The antibody Fv covered a mostly loop-built surface of a HIT domain-containing protein from the bacterial candidate phyla, where a tyrosine, several isoleucines and a few aspartates lay between helical stretches from the two ends of the chain. Every structure and change in binding described here was computed, with nothing measured.

Target: MAETIFSKIIKREIPSTIRFEDEDFIVINDIYPKAPVHVLIIPKKAYESLEAVDLNDDIFYAKLLKKARQVAKELGISDNYKIFMNIGKDVQDIQHLHLHLMGGWKNKEQKSLFSE

Starting design: VH: EVQLVESGAEVKKPGASVKVSCKASGYTFTKSPIHWVRQAPGQRLEWMGWINPAFGNTKYSQKFQDRVTITRDTSASTAYMELSSLRSEDTAIYYCARGSDDHYDSSSYLLLVAFEYWGQGTLVTVSS VL: QSALTQPASVSGSPGQSITISCTGTSSDTAPVFFVSWFQQHPGKAPKLMLYDVSKRPSGVSSRFSGSKSGNTASLTISGLQAEDEADYYCSSLDRSLNTVFGGGTKLTVL

Structure prediction before any mutation:
């Protein structure tokens, strides 16, 4: 897999605002947030997309979703948040698996101002 | 149709300030950053900074950070760029530009370089 | 601070292909990521021709194509036409994620 901007962020070659990091994941602010809280959860093991993950790697899938839930709690948005990922060359701008986590809207009206 | 309409040309003396406006229409103003880019006569494009209209936070080029202030008025769908302590070399056309946001993904990086929409440009002339 | 180098000028005849290069010149530029290209006719605002190295906005001719190799991005215009005569700028991000532009290339169609 070719080196990506996320690979360089993991290596500290490009600066970012790191909210959390462990052995398996780095969690950074999105540089132009689409919600009051908007972070990217990025596995340190680089995959181009979810389709590149071994279907039998049950631990990876579980760790990713558990990490998203833990990060939502750490950021104080457990009551209302959204997670999603884009999968595929026509919808991913960076071919490096990452999960969006968004929240922190005061109400549904504010959410619609950010949402597409 | 997305449009960015800038305020009219300005003539200023050295040491003064100028404030250029950029009124956006045809999209949800808080959805995309507004960038400011200038071009001196016969010179390259120079990026000055951006503002996130939703939160009002900004990022400035190191060259301009001591003299530029970018603001917005969300009720008027308008961004502003103020450049202070003007010098003759600040004579330029000042553009506002909006990044492309065709995707949900990390399109935030594309918003920093893929300027699909531009204002018509505002000529600021600094002379004695 | 411009860390992107473009040739000052290139020229070609109608119907030919030309290539304009955009090269990162220091460790403070990452031109291989999110490179955009702009066309600017005299007195006009720039027009986005390519983004993300090789993607075309709606309404831009397939005669315009982009690629990268190492620290160099390239804009290729095939089937050169008179209206392609303009200034062309590349843009990318520096290491601090600030936008940078190349110095520009004047394309002359002979």
């Amino acid at each position: 897999m070719a080196e990506t901007i996320f690979s360089k962020i993991i290596k500290r070659e490009i600066p970012s605002t790191i909210r959390f990091e462990d052995e398996d994941f780095i969690v950074i602010n999105d540089i132009y947030p689409k919600a009051p809280v908007h972070v990217l959860i990025i596995p340190k093991k680089a995959y181009e997309s979810l389709e590149a993950v071994d279907l039998n790697d049950d631990i990876f899938y579980a760790k990713l979703l558990k990490k998203a839930r833990q990060v939502a709690k750490e950021l104080g948005i457990s009551d209302n948040y959204k997670i999603f990922m884009n999968i595929g060359k026509d919808v991913q701008d960076i071919q490096h698996l990452h999960l969006h986590l968004m929240g922190g809207w005061k109400n549904k009206e504010q959410k619609s101002l950010f949402s597409e | 149709e997305v449009q960015l309409v800038e305020s009219g040309a300005e003539v200023k003396k050295p040491g003064a300030s100028v404030k250029v406006s950029c009124k956006a229409s045809g999209y949800t103003f808080t959805k995309s950053p507004i960038h400011w880019v200038r071009q001196a006569p016969g010179q390259r494009l120079e990026w000055m900074g951006w503002i996130n209209p939703a939160f009002g936070n900004t990022k400035y080029s190191q060259k301009f950070q001591d003299r530029v202030t970018i603001t917005r008025d969300t009720s008027a769908s308008t961004a502003y760029m103020e450049l202070s302590s003007l010098r003759s070399e600040d004579t330029a056309i000042y553009y506002c530009a909006r990044g492309s946001d065709d995707h949900y993904d990390s399109s935030s990086y594309l918003l920093l370089v893929a300027f699909e929409y531009w204002g018509q440009g505002t000529l600021v002339t600094v002379s004695s | 601070q411009s860390a992107l180098t473009q040739p000052a000028s290139v020229s070609g005849s109608p119907g030919q292909s030309i290539t304009i290069s955009c090269t990162g010149t220091s460790s403070d530029t990452a031109p291989v990521f999110f490179v955009s290209w702009f066309q600017q006719h005299p007195g006009k605002a720039p027009k986005l021709m390519l983004y993300d190295v090789s993607k075309r906005p709606s309404g831009v001719s397939s005669r315009f194509s982009g690629s990268k190799s190492g620290n160099t991005a390239s804009l290729t215009i095939s089937g050169l036409q008179a209206e392609d005569e303009a200034d062309y700028y590349c843009s990318s991000l520096d290491r601090s994620l600030n936008t940078v532009f190349g110095g520009g290339t004047k394309l002359t169609v002979l």

Numbering is sequential along each chain. Binder residues are marked heavy or light, and unmarked residues are the target's. At the outset, all three heavy CDRs met at Tyr32, CDR-H3 also reached Asp30 and Asp93, and CDR-L1 lay against Ile5.

The first round combined heavy P33W and A54W with light F33T and D52N. Heavy Pro33 had rested on Tyr32, heavy Ala54 on Phe114, and light Phe33 on Thr4, Ile5 and Lys8, while light Asp52 grazed Asp93. Predicted association was disfavored relative to the parent sequence. Both tryptophans found additional partners, but light Thr33 made no lasting contact, and heavy Asn52 stopped packing against Tyr32. Those losses may have outweighed the gains.

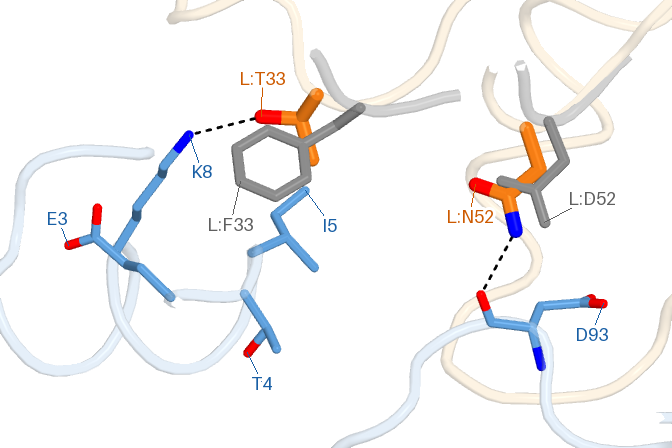
Light F33T and D52N near Thr4, Ile5, Lys8 and Asp93, with old side chains gray, new ones orange and target residues blue. In every panel, a dashed line is a polar contact in that particular model; the text goes by what most predictions agree on, which may be fewer bonds.

Next came heavy N52D, S107E and S108W with light F34R. Heavy Asn52 had hydrogen-bonded to Tyr32, the heavy Ser107 backbone to Asp93, and heavy Ser108 to Asp30 and the Tyr32 backbone; light Phe34 had covered Ile5 and Ile94. Predicted affinity was sharply lowered. The variant could not be placed reliably, so crowding and repulsion from the target's aspartates are only guesses at the cause.

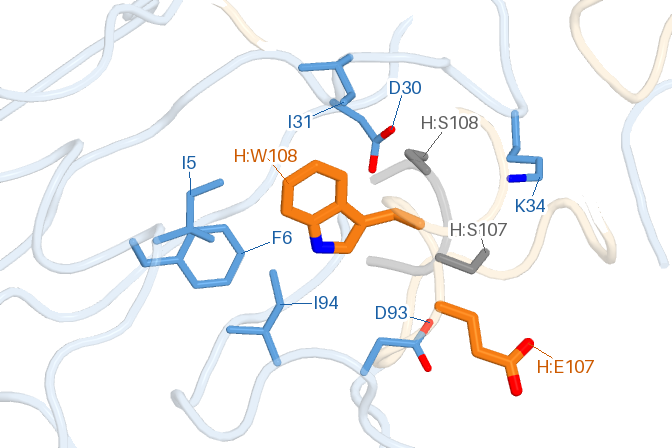
Heavy S108W and S107E, laid onto the earlier pose, near Asp30, Ile31 and Asp93.

The third round tried heavy S32D, S107N and Y109F with light S96R. The backbones of heavy Ser32 and Ser107 had bonded to Tyr32 and Asp93 respectively, heavy Tyr109 had lain against Ile5, Ile31 and Ile94, and light Ser96 had brushed Pro15. The modelled hold was looser. Heavy Phe109 kept the isoleucines, but both backbone bonds disappeared, a plausible cost, and heavy Asn107 instead met Asp30, Ile31 and Leu40.

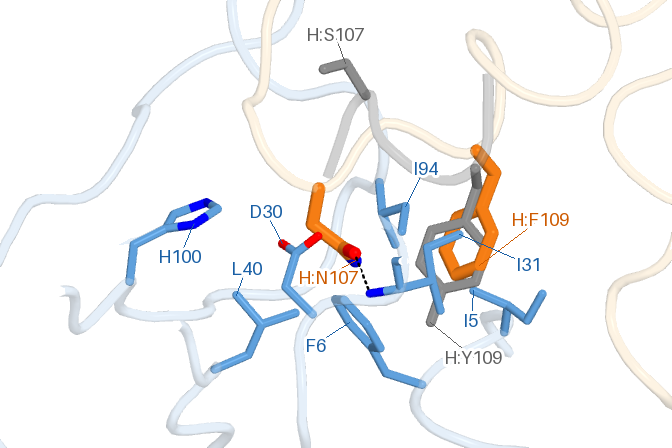
Heavy Y109F and S107N among Ile5, Asp30, Ile31, Leu40 and Ile94.

Heavy P33D, A54Q, Y104R and S106G followed. The proline had touched Tyr32 and the alanine Phe114; the tyrosine had no steady partner, and the serine only skimmed the surface around Asp93. Predicted binding was down. Heavy Arg104 gained a salt bridge to Asp93 and heavy Asp33 a hydrogen bond to Tyr32, but packing thinned at Phe114, Tyr32 and Ile5. The new polar contacts apparently did not compensate.

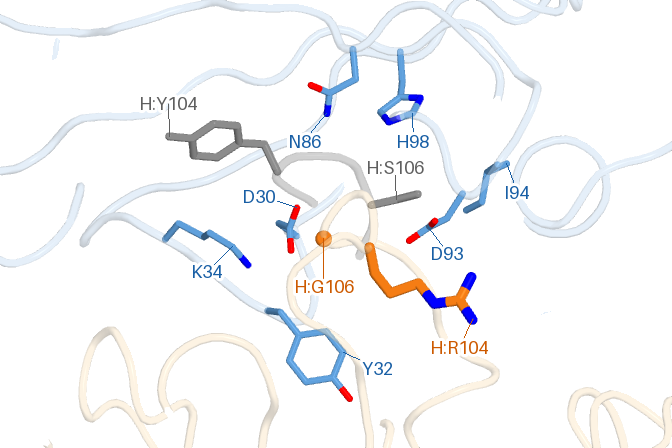
Heavy S106G and Y104R near Asp30, Tyr32, Lys34 and Asp93.

The fifth round brought heavy D105T, S106K and S108K with light F33H. Heavy Asp105 had hydrogen-bonded to His98 and His100 while sitting close to the like-charged Asp93. Heavy Ser106 had made glancing contacts, heavy Ser108 had held Asp30 and Tyr32, and light Phe33 had covered Ile5. Computed engagement was comparable to that of the parent sequence, which was retained. The pose shifted, losing Ile94 contacts and gaining Ile14, and heavy Lys108 formed a salt bridge with Asp30. Gains and losses seem to have cancelled.

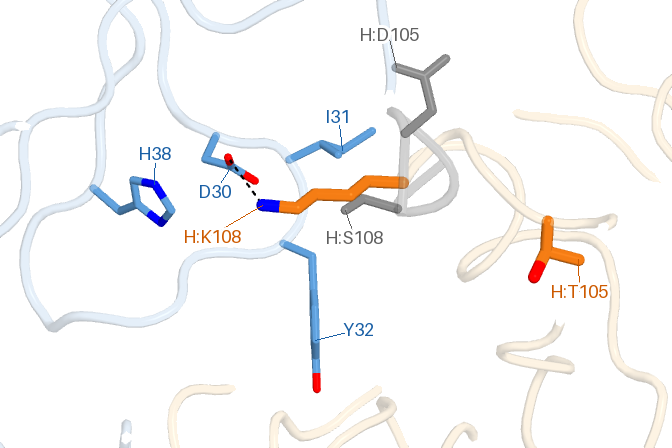
Heavy D105T and S108K near Asp30, Ile31 and Tyr32, with the old binder laid onto the new pose.

Heavy D105K was then paired with light P31I, replacing that same aspartate near Asp93 and a proline with no steady contact. Together they gave improved predicted affinity, and the variant became the parent sequence. Heavy Lys105 only grazed Asp90 and Asp93, light Ile31 found no lasting partner, and the heavy Lys31 backbone gained a bond to Ser115. Relief of charge repulsion is a reasonable inference, although neither replacement was tested alone.

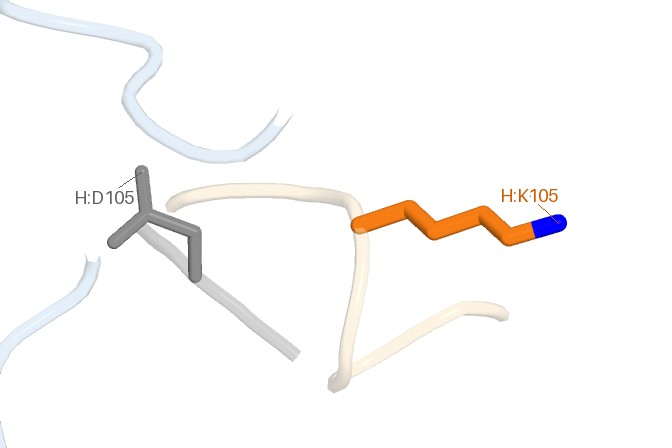
Heavy D105K, with the old binder laid onto the new pose and no target residue near enough to draw.

The seventh round introduced heavy S106G, L111G and L112V with light S96G. Heavy Leu111 had packed against Tyr32 and heavy Leu112 against Ile31, while the serines had scarcely reached the target. Association was predicted to be disfavored. Heavy Gly111 lost Tyr32, and heavy Val112 touched Tyr32 in place of Ile31. Reduced packing and the flexibility of added glycines could both have contributed.

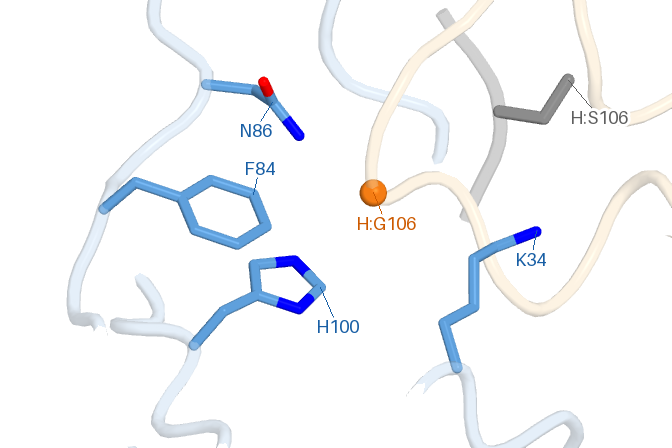
Heavy S106G near Asn86 and His100, with the old binder laid onto the new pose.

Heavy H103Y came with light A30L, F33Y and P57A. Heavy His103 had touched Ser115, light Ala30 Ile14, and light Phe33 Thr4, Ile5 and Lys8; light Pro57 had no steady contact. Computed affinity was lowered. Light Tyr33 left Thr4 and Ile5 and hydrogen-bonded to Glu13, while light Leu30 met Pro15. Heavy Tyr103 made no lasting contact, and heavy Lys31 lost contacts from Leu113 to Ser115, suggesting a cost at both ends of the target chain.

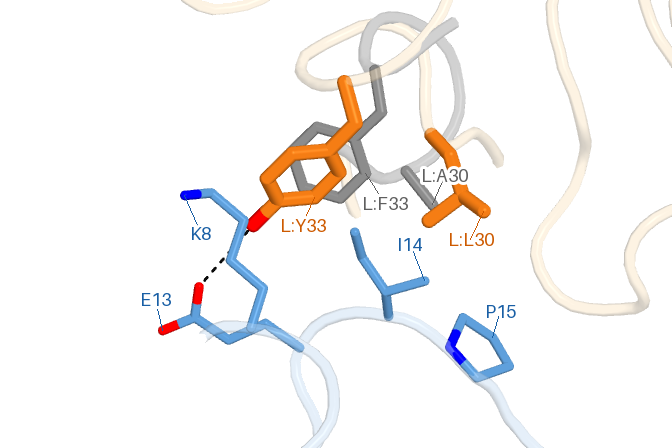
Light F33Y and A30L near Lys8, Glu13, Ile14 and Pro15, with the old binder laid onto the new pose.

The ninth round made heavy N52Y, A54F and L111A with light R95F. Heavy Asn52 had bonded to Tyr32 and the Pro33 backbone, heavy Ala54 had touched Phe114, heavy Leu111 had touched Tyr32, and light Arg95 had skimmed Glu13 through Pro15. The modelled hold was tighter, and all four were carried forward. Heavy Tyr52 packed against Tyr32 and Pro33 and kept the bond to the latter's backbone. Heavy Phe54 and Ala111 retained their partners, light Phe95 reached Lys8, and heavy Lys31 bonded to the backbones of Phe114 and Ser115. Broader aromatic packing probably helped, though the credit cannot be divided.

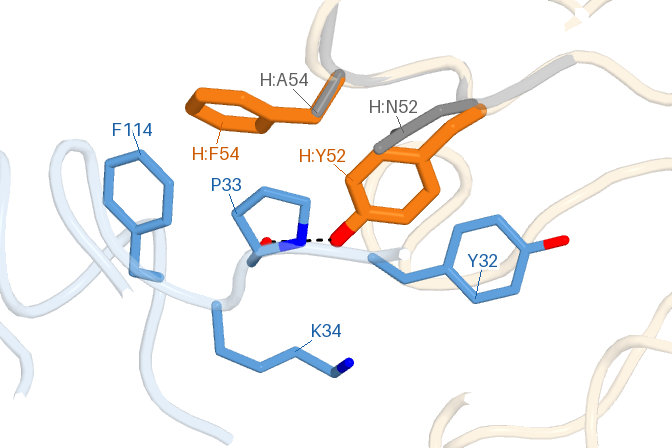
Heavy N52Y and A54F near Tyr32, Pro33 and Phe114, with the old binder laid onto the new pose.

Heavy P33S, D101S, S108A and L110D came next. In that order, the old residues had supplied packing against Tyr32, a salt bridge to Lys34, a hydrogen bond to Asp30 and packing against Asp93. Predicted binding was far down. The salt bridge and the Asp30 bond vanished, and heavy Asp110 put a negative charge beside Asp93. Any of these could have outweighed the new bond from heavy Ser33 to Tyr32.

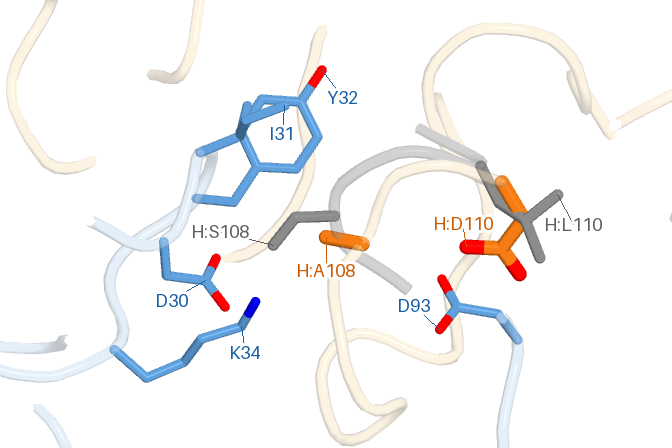
Heavy S108A and L110D near Asp30, Tyr32 and Asp93.

The eleventh round paired heavy T30F with heavy S108M. The threonine had no steady partner, whereas the serine had bonded to Asp30 and nestled against Ile31 and Tyr32. Expected affinity was severely compromised. Heavy Phe30 found no lasting contact, heavy Met108 lay against Asp30, Ile31 and Leu40 without the hydrogen bond, and the pose shifted. Putting a nonpolar chain against a carboxylate was the likelier cost.

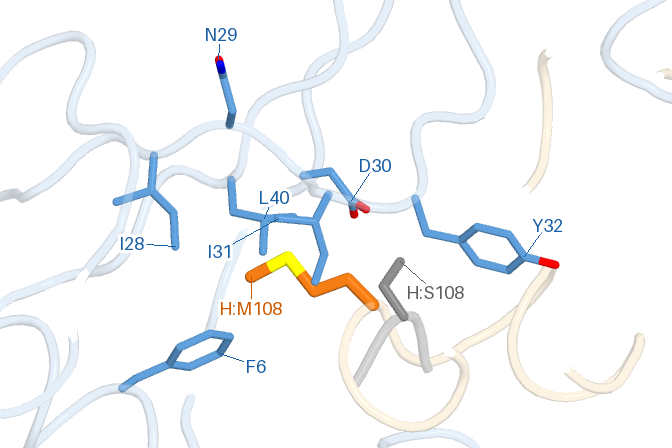
Heavy S108M among Asp30, Ile31, Tyr32 and Leu40.

Heavy S108M was then combined with heavy E116D, replacing the same Asp30 partner and a glutamate without steady target contact. Predicted association was strongly disfavored. The methionine again lacked the Asp30 bond, and heavy Asp116 stayed out of contact. Two large losses sharing one replacement pointed toward the methionine.

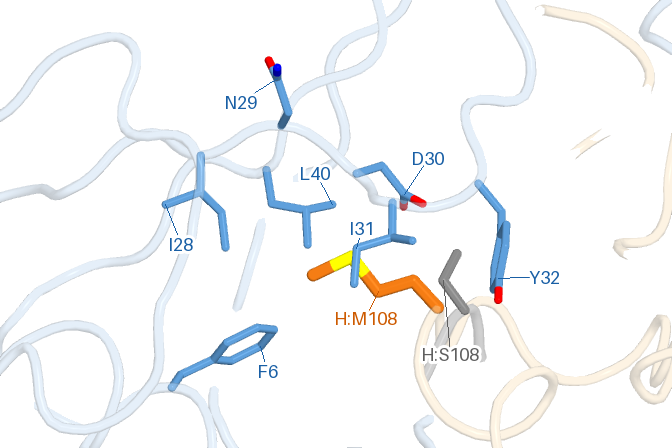
Heavy S108M in this variant, near Ile28, Asp30, Ile31 and Leu40.

The thirteenth round tried heavy K31M, W50I, S106R and S107Y. The lysine had bonded to the backbones of Phe114 and Ser115, and the tryptophan had rested on Tyr32. Heavy Ser106 had grazed Asp93, to which heavy Ser107 made a backbone bond. Computed engagement was greatly reduced. Heavy Met31 and Ile50 lost contact, while heavy Tyr107 lodged among Ile5, Phe6, Ile28 and their neighbors. The pose shifted and heavy Ser108 lost its Asp30 bond, so the new packing apparently came at the expense of established anchors.

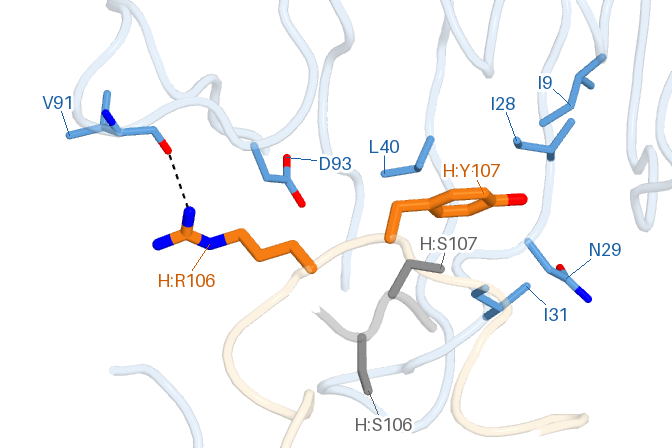
Heavy S107Y and S106R near Ile9, Ile28, Leu40 and Asp93, with the old binder laid onto the new pose.

The reversion heavy Y52N was tested with light F33Y. Heavy Tyr52 had covered Tyr32 and Pro33, and light Phe33 had touched Glu3, Thr4, Ile5 and Lys8. Predicted affinity was lowered. Heavy Asn52 still hydrogen-bonded to Pro33 but no longer packed against it, light Tyr33 lost Glu3, and heavy Lys31 released Phe114. This fitted a benefit from the ring at heavy 52, though the light replacement could also have been responsible.

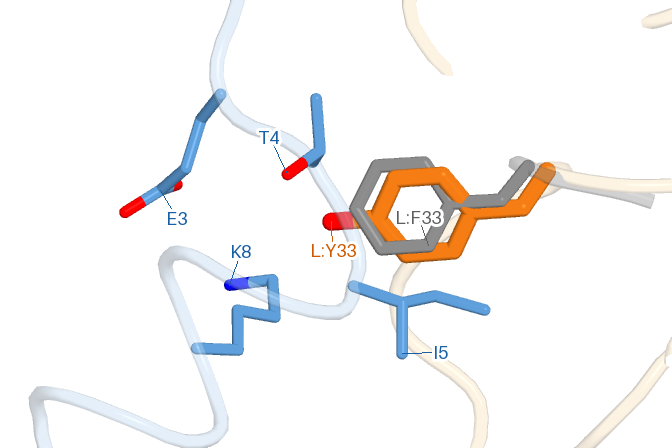
Light F33Y beside Glu3, Thr4, Ile5 and Lys8.

The fifteenth round combined heavy T30F, S32V and E116D with light D28A, all at positions without steady target contact. The modelled hold was tighter, and all four were kept. Of the new residues, only heavy Phe30 engaged the target, at Leu113 and Phe114; elsewhere heavy Phe54 and Phe55 gained Pro36. That packing may explain the improvement, but heavy Phe30 had found no partner alongside heavy Met108, so its contribution probably depended on context.

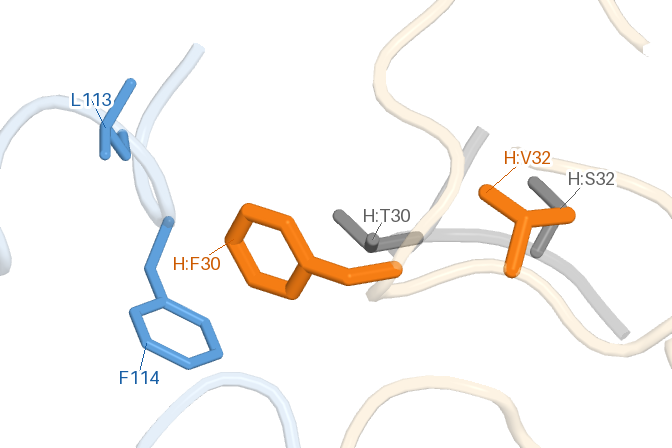
Heavy T30F and S32V with Leu113 and Phe114.

This variant was the best overall, with predicted binding far better than at the start. It carried heavy T30F, S32V, N52Y, A54F, D105K, L111A and E116D, and light D28A, P31I and R95F.

Final design: VH: EVQLVESGAEVKKPGASVKVSCKASGYTFFKVPIHWVRQAPGQRLEWMGWIYPFFGNTKYSQKFQDRVTITRDTSASTAYMELSSLRSEDTAIYYCARGSDDHYKSSSYLALVAFDYWGQGTLVTVSS VL: QSALTQPASVSGSPGQSITISCTGTSSATAIVFFVSWFQQHPGKAPKLMLYDVSKRPSGVSSRFSGSKSGNTASLTISGLQAEDEADYYCSSLDFSLNTVFGGGTKLTVL

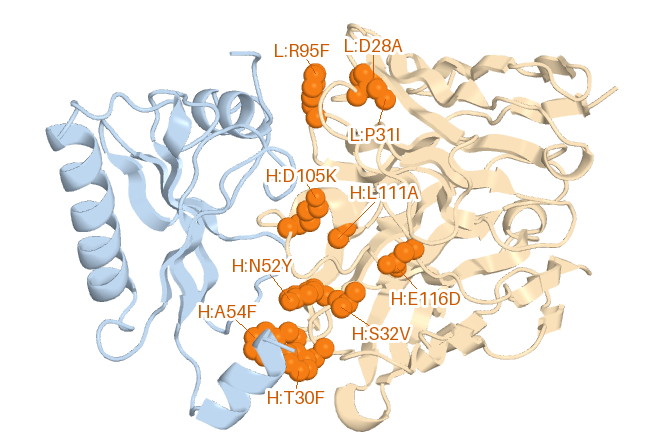
The whole final complex, with the target pale blue, the binder pale orange and side chains that differ from the start as orange spheres.

The predictions favored aromatic packing around a few polar anchors. Heavy Trp50 and Tyr52 covered Tyr32, while heavy Phe30, Phe54 and Phe55 spread over Pro33, Pro36, Leu113 and Phe114. Heavy Tyr109 and light Phe33 and Phe34 covered the patch around Ile5. Among polar residues, the preference was for serine at heavy 108 to bond with Asp30, a small neighbor at heavy 107, lysine at heavy 31 for the target's C-terminal backbone, and lysine at heavy 105, which ended in a salt bridge with Asp93.

The predictions argued against acidic side chains near Asp93, added glycines in CDR-H3 and, most clearly, nonpolar replacements at heavy 108, where only lysine appeared in a variant that held level. Since replacements always came in groups, these preferences for single positions remain inferences.